The target is an acyl-CoA thioester hydrolase from Opitutae, or possibly one domain of it.

Target sequence: MIVSETKIRVRYAETDKMGIAYHANYFTWFEVARVNMLDELGASYRDLEAEGFLLPVLDCRAKFLRSAFFDDRLVVKTVMKDPPLARIELAYEVMRGEELICTGNTAHGFITQEGEISRPPPRFMTLIRQRFGKQD

Starting minibinder sequence: GRAVPEARVAFSPANLRFFLDREAGRIAEADRPLLERLRHLIETGGDPLEMMALFFQLAARNDLPLEAPFRFEAR

Co-folded model of the target and the binder:
Amino acid sequence: MIVSETKIRVRYAETDKMGIAYHANYFTWFEVARVNMLDELGASYRDLEAEGFLLPVLDCRAKFLRSAFFDDRLVVKTVMKDPPLARIELAYEVMRGEELICTGNTAHGFITQEGEISRPPPRFMTLIRQRFGKQD
Amino acid sequence: GRAVPEARVAFSPANLRFFLDREAGRIAEADRPLLERLRHLIETGGDPLEMMALFFQLAARNDLPLEAPFRFEAR
């Protein structure tokens, strides 16, 4: 599997008047983590788009197990369990130290900028498979 | 046991259908074949990714809101 970790520090603007992070901000944190993971793989969104591909979100979901508060230091652990076939599927865990705050999942498909369905681009799959092959 | 709060954002063919039925007048005549192809996919239960690809093409040509086909759920 491929694992990426992203640090998030909860900002005042992300919380309600009781200091609790709005649930919608978790999807933003997932996005930050996903962008970081793709950057680490050498398969950034920017590079995919320059190659003529878009990677829209098809489905994004979360379960909120504990509240996050202003100034919490969180780690978003993002996991790609298997190499993609047609779609990229990612799992997320948001941790505050040893506490599991939130779990989530997203699914993404590839389309060309001309509006056609695409399988994952060959160069993207080469990069992904190399990371699955580097488990030593 | 206790239910935990959940939220979901997903592409919704039903939301897309509702939007297209309401806003068809915004679509240029030159793009009507593309609109009809998209409606056909929705009616026949085609691939949501293909629906999204056609919608993004329509949206770019006709300045449509990109969020229109998405559904927010919270429980």

All structures and changes in binding described here come from prediction, not from experiment.

What happens when the starting binder takes on Pro5Asp and Leu49Ile? Predicted binding is reduced, so the starting design remains the incumbent. Pro5, in a loop, lies against the target's His23 and Phe64, while Leu49, in the third helix, nestles among its Leu58, Gly109, Ile111 and Ile117. The candidate has no reliable placement on the target. Either a charge beside aromatic rings or a differently branched side chain in a greasy patch could be responsible.

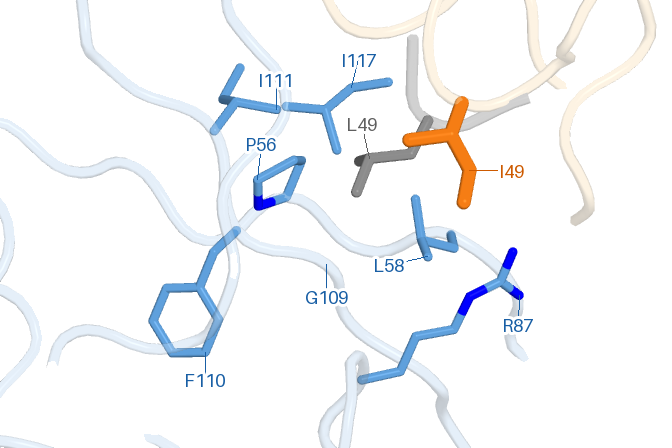
Leu49Ile near the target's Leu58, Gly109, Ile111 and Ile117, with the old side chain gray, the new one orange and target residues blue. In every panel, a dashed line is a polar contact in that particular model; the text follows the consensus of the predictions, so the two can differ.

How does the binder fare with Val9Ile and Gln57Tyr? The modelled interface improves, and this candidate becomes the incumbent. In the first strand, Ile9 keeps a backbone hydrogen bond to the target's Cys60 and now reaches its Phe27. In the third helix, Gln57 only grazed the target's Glu114, whereas Tyr57 rests against Glu114 and Gly115. The binder's Ala53 also gains the target's Glu116, though Pro5 loses His23. Both substitutions plausibly help by covering more surface.

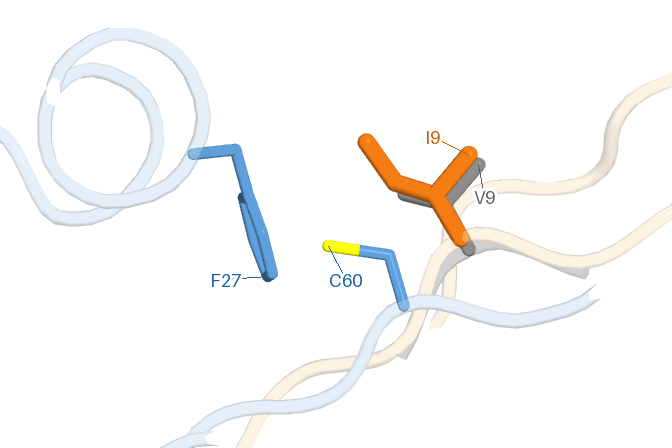
Val9Ile beside the target's Phe27 and Cys60.

What do Phe11Ile and Asp47Ile do together? Predicted binding is sharply reduced, and the incumbent stays. Phe11, in the first strand, makes a backbone hydrogen bond to the target's Leu58, and the loop residue Asp47 touches its Ile117. No dependable bound structure emerges for the candidate. Isoleucine could make the same backbone bond, so the cause may lie in how these side chains support the binder's own shape.

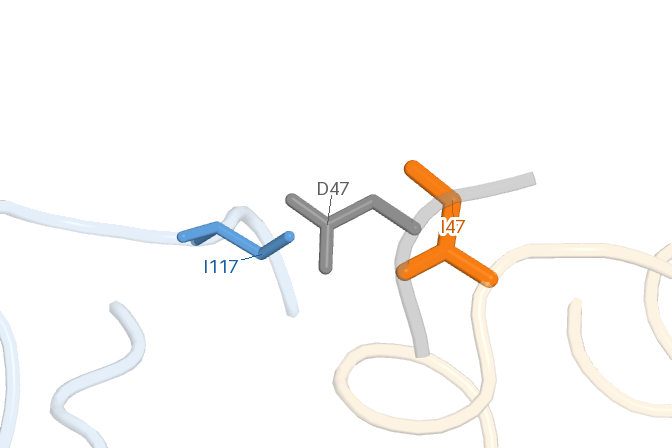
Asp47Ile beside the target's Ile117.

What is the effect of Ala7Arg alone? The modelled interface deteriorates badly, and the substitution is dropped. Ala7, in the first strand, tucks its methyl group against the target's Phe27 and Phe64 while its backbone bonds to Ala62. With arginine, the binder's position becomes uncertain. A long, charged side chain is probably hard to accommodate between those rings.

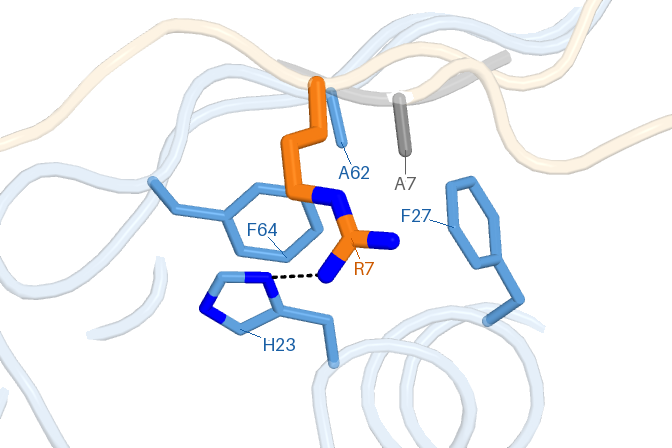
Ala7Arg among the target's His23, Phe27, Ala62 and Phe64.

And Ala60Arg, in the third helix? Predicted binding is greatly improved, making this the new incumbent. Ala60 had no consistent contact with the target, and Arg60 merely brushes the target's Leu54 and Gln113. Such light contact does not explain so large a gain.

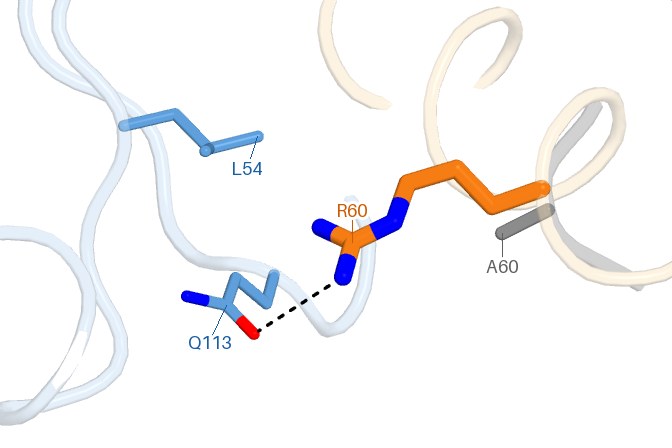
Ala60Arg near the target's Leu54 and Gln113.

Where do Met52Ala and Tyr57Arg take the design? To much reduced predicted binding, so neither is kept. In the incumbent's third helix, Met52 covers the target's Pro56 and Leu58, and Tyr57 lies along its Glu114 and Gly115. The candidate cannot be placed with confidence. Alanine removes most of a hydrophobic side chain and arginine swaps a flat ring for a flexible, charged chain, and either could cost the helix its hold.

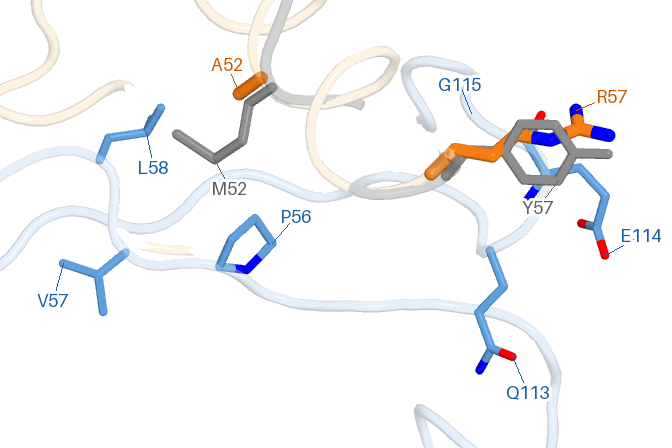
Met52Ala and Tyr57Arg laid onto the earlier design's pose, near the target's Pro56, Leu58, Glu114 and Gly115.

How does Ile9Thr compare with the incumbent? The modelled interface deteriorates severely, and Ile9 stays. Threonine keeps the backbone bond to the target's Cys60 and leans against that residue, but loses Phe27. The binder's Phe72 settles against the target's Ala24 and Phe27, while its Arg37 loses a salt bridge to the target's Glu116. Threonine is branched like isoleucine, so the likely problem is a polar hydroxyl where hydrocarbon is preferred.

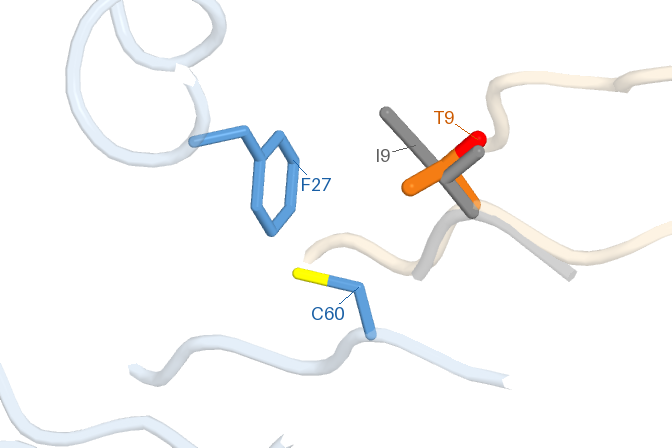
Ile9Thr beside the target's Phe27 and Cys60.

What comes of pairing Ile9Val with Phe72Tyr? Predicted binding is improved, and both pass into the new incumbent. Valine, the original residue, now touches the target's Phe27 just as isoleucine did, and keeps the bond to Cys60. In the second strand, Phe72 only skimmed that same Phe27, while Tyr72 lightly meets the target's His23 and Ala24 too. The wider reach may help, but the two substitutions cannot be judged separately.

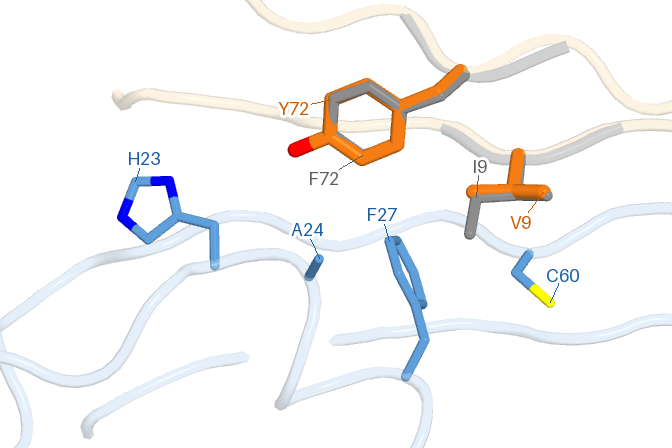
Ile9Val and Phe72Tyr with the target's His23, Ala24, Phe27 and Cys60.

What difference does Ala53Gly make? A large one: the modelled interface deteriorates, and the incumbent stands. Ala53, in the third helix, fits against the target's Ile111, Gly115 and Glu116. Glycine keeps only faint contact with Ile111 and Gly115, and the binder's Tyr57 also comes away from Gly115. The missing methyl group probably leaves a gap, and glycine's flexibility may loosen the helix.

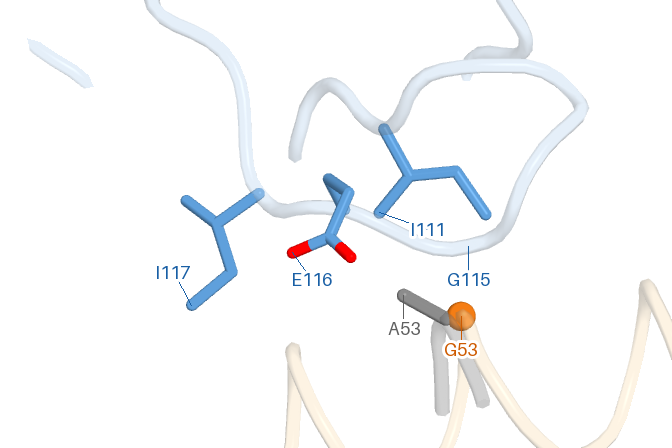
Ala53Gly facing the target's Ile111, Gly115 and Glu116.

How do Met52Ile and Phe70Tyr play out? The modelled interface improves, and the pair is carried forward. Ile52 holds on to the target's Pro56 but gives up methionine's contact with Leu58. In the second strand, Tyr70 lies against the target's Val57 as phenylalanine did and adds a hydrogen bond to its backbone. The binder's Tyr72 also closes in on the target's Ala24. The new bond is an appealing explanation, though isoleucine may contribute too.

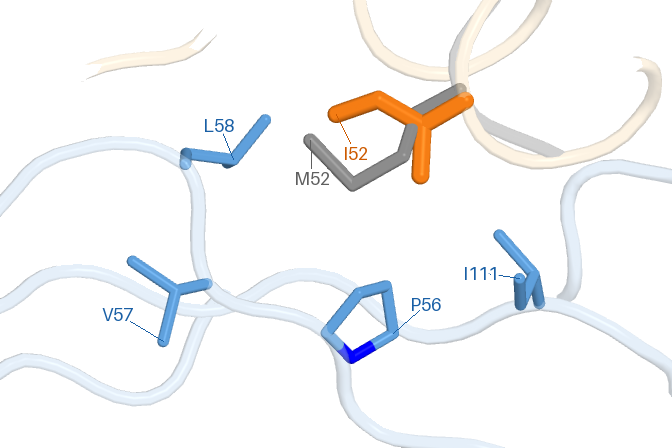
Met52Ile near the target's Pro56, Val57, Leu58 and Ile111.

What about Glu50Gln, in the third helix? Predicted binding is essentially unchanged, so the incumbent keeps Glu50. Both side chains rest on the target's Ile117. Glutamine adds a hydrogen bond to the backbone of the target's Gly115, and the binder's Asp47 draws closer to Ile117. The negative charge seems dispensable, and the extra bond may do little more than replace one with water.

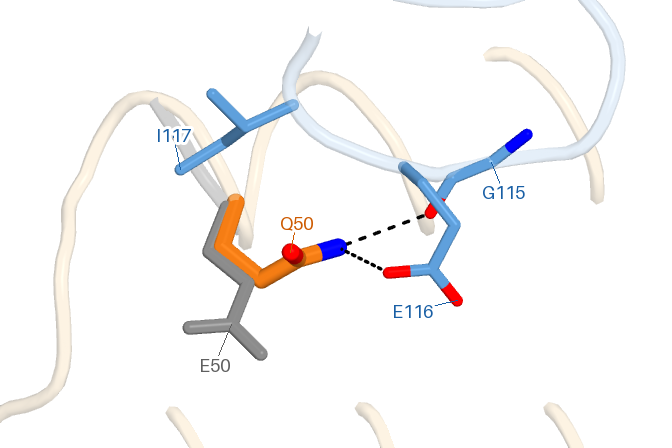
Glu50Gln beside the target's Gly115, Glu116 and Ile117.

What follows from Ala7His and Tyr70Trp? Predicted binding is reduced, and both are discarded. His7 retains alanine's contacts and also touches and hydrogen-bonds to the target's His23, while the binder's Arg60 moves against the target's Leu54. Trp70 still bonds to the backbone of the target's Val57 but no longer lies snugly against it. That loss, or crowding at position 7, may outweigh the added contacts.

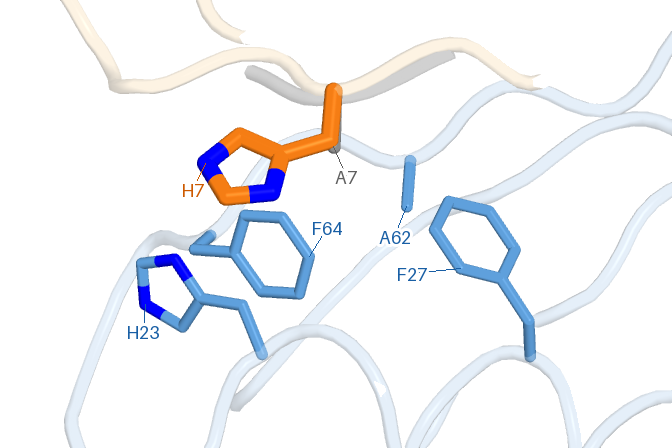
Ala7His among the target's His23, Phe27, Ala62 and Phe64.

How does the third helix respond to Leu54Gln and Arg60His? The modelled interface is about as good as before, and the incumbent is retained. The binder's residue 54 only grazes the target's Gly115 in either form. His60 keeps a light touch on the target's Leu54 and loses arginine's touch on Gln113. This suggests that the earlier gain at position 60 does not depend on arginine specifically.

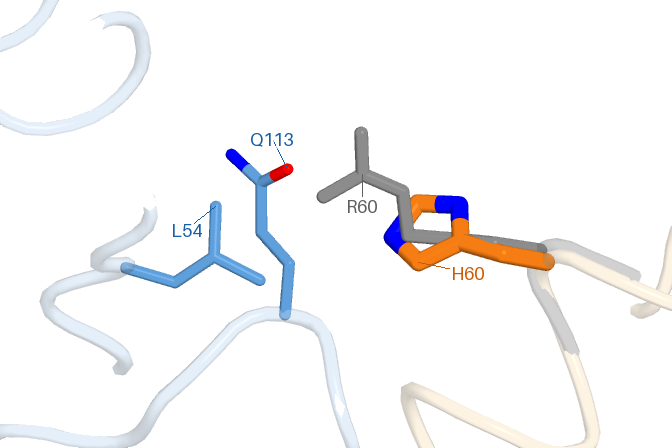
Arg60His near the target's Leu54 and Gln113.

What results from Arg8Lys with Ile52Asn? Predicted binding is heavily reduced, and the candidate is set aside. Arg8, in the first strand, forms a salt bridge with the target's Asp59 and lies along its Arg61 despite their like charges, while Ile52 covers the target's Pro56. The candidate finds no trustworthy binding position. Lysine preserves the charge, so putting polar asparagine on a hydrophobic patch is the likelier cause, though arginine's flat head group could matter too.

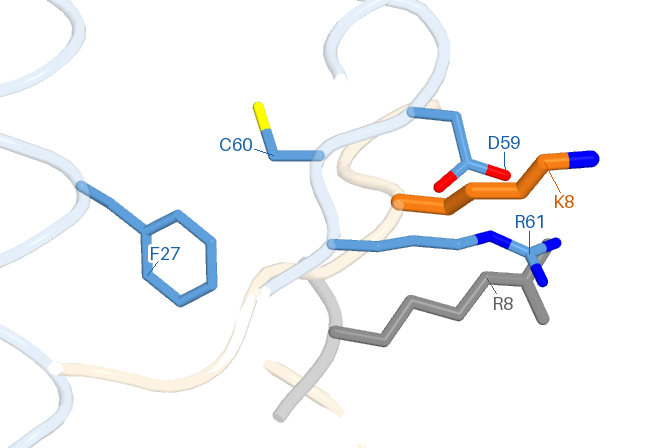
Arg8Lys laid onto the earlier design's pose, near the target's Asp59, Cys60 and Arg61.

What do Glu6Val and Val9Trp do to the first strand? The modelled interface deteriorates drastically, leaving the incumbent in place. Glu6 runs alongside the target's Lys63, and Val9 sits against its Phe27 while bonding to Cys60. How the candidate would bind is unresolved. Tryptophan may be too big to let the backbones meet, and valine also removes a negative charge next to that lysine.

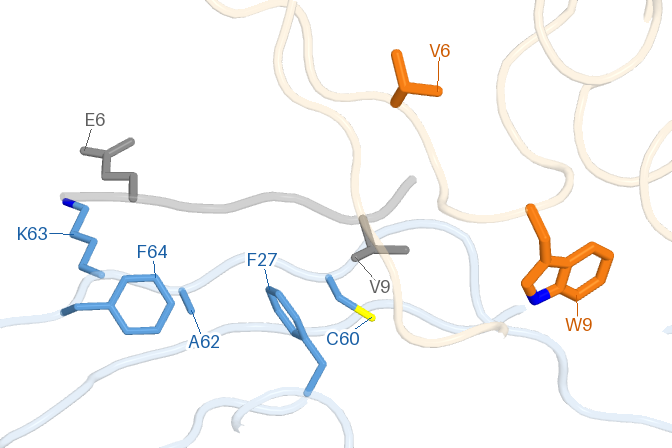
Glu6Val and Val9Trp laid onto the earlier design's pose, near the target's Phe27, Cys60 and Lys63.

How does the combination of Asp47Ser and Tyr57Leu do? Predicted binding holds about level, and neither is adopted. Asp47 was only just touching the target's Ile117, and serine makes no lasting contact. Leu57 covers the target's Glu114 and Gly115 much as tyrosine does. Position 57 therefore seems to be served by a sizeable nonpolar surface, aromatic or not.

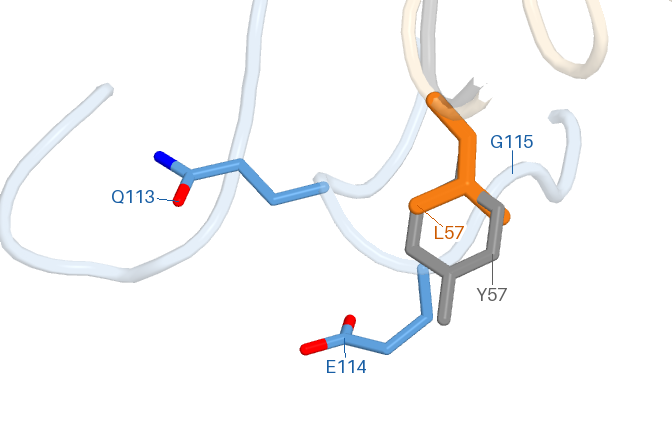
Tyr57Leu against the target's Gln113, Glu114 and Gly115.

What is the outcome of Pro5Arg and Phe18Ala? Predicted binding shows no real change, so the incumbent continues. Arg5 keeps the backbone hydrogen bond to the target's Phe64 but loses proline's close fit against it, and the binder's Val4 slips off the target's Leu65. Residue 18, in the first helix, has no regular contact with the target either way. The backbone bond at position 5 appears to matter more than the proline ring.

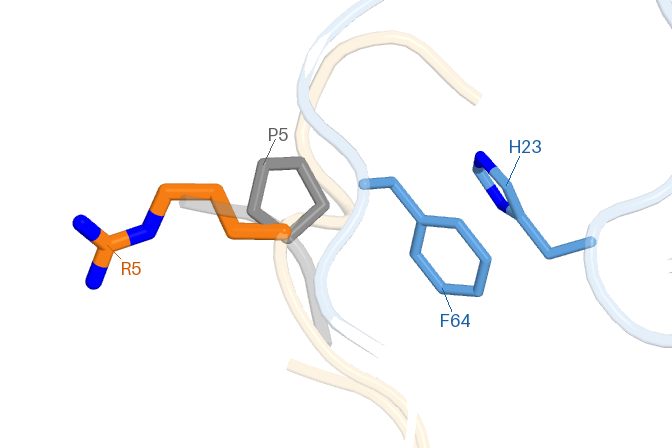
Pro5Arg near the target's His23 and Phe64.

How do Pro5Phe and Ile52Trp turn out? The modelled interface deteriorates markedly, and both are rejected. Phe5 keeps its hold on the target's Phe64 and adds His23, while Trp52 reaches the target's Ile111 as well as Pro56. Elsewhere, the binder's Phe56 shifts from the target's Pro56 to Leu54, its Tyr57 loses Gly115, and its Tyr72 loses Ala24. The larger rings seem to gain their contacts by displacing established ones.

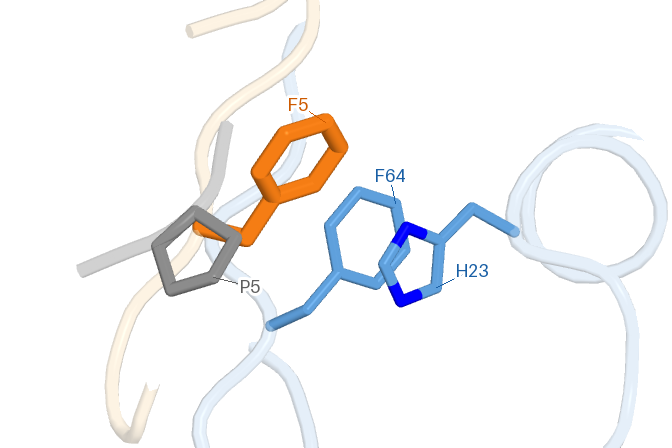
Pro5Phe near the target's His23 and Phe64.

The best design overall is the incumbent, which differs from the start by Met52Ile, Gln57Tyr, Ala60Arg, Phe70Tyr and Phe72Tyr. Its predicted binding is greatly improved, and its interface is modelled with confidence.

Final sequence: GRAVPEARVAFSPANLRFFLDREAGRIAEADRPLLERLRHLIETGGDPLEMIALFFYLARRNDLPLEAPYRYEAR

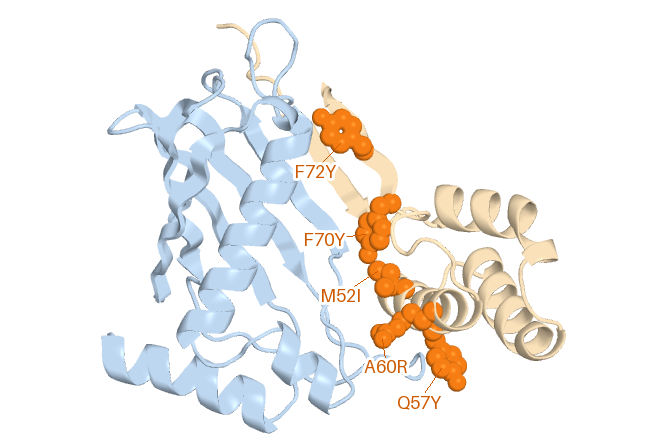
The whole final complex, with the target pale blue, the binder pale orange and the side chains that differ from the start as orange spheres.

The predictions favor a binder that pairs a strand with the target's own, using the backbone at positions 5, 7, 9 and 11 to bond to the target's Phe64, Ala62, Cys60 and Leu58. Along it, they prefer a small alanine at 7 and hydrophobic valine or isoleucine at 9, facing the target's Phe27. The binder's Glu6 and Arg8 complement the target's Lys63 and Asp59.

From the third helix, they favor Leu49, a medium-sized hydrophobic residue at 52, Ala53 and Phe56 over the patch around the target's Pro56, Leu58, Ile111 and Ile117. Tyrosine or leucine suits 57, and arginine, or apparently histidine, suits 60. In the second strand, tyrosines at 70 and 72 accompany improvements, meeting the target's Val57 and its Ala24 and Phe27, respectively.

The clearest things to avoid are arginine at 7, threonine at 9 and glycine at 53, each predicted to do great harm alone. Tiny, polar or very bulky residues at 52 and tryptophan at 9 or 70 are also suspect, although each comes with a second substitution that may share the blame.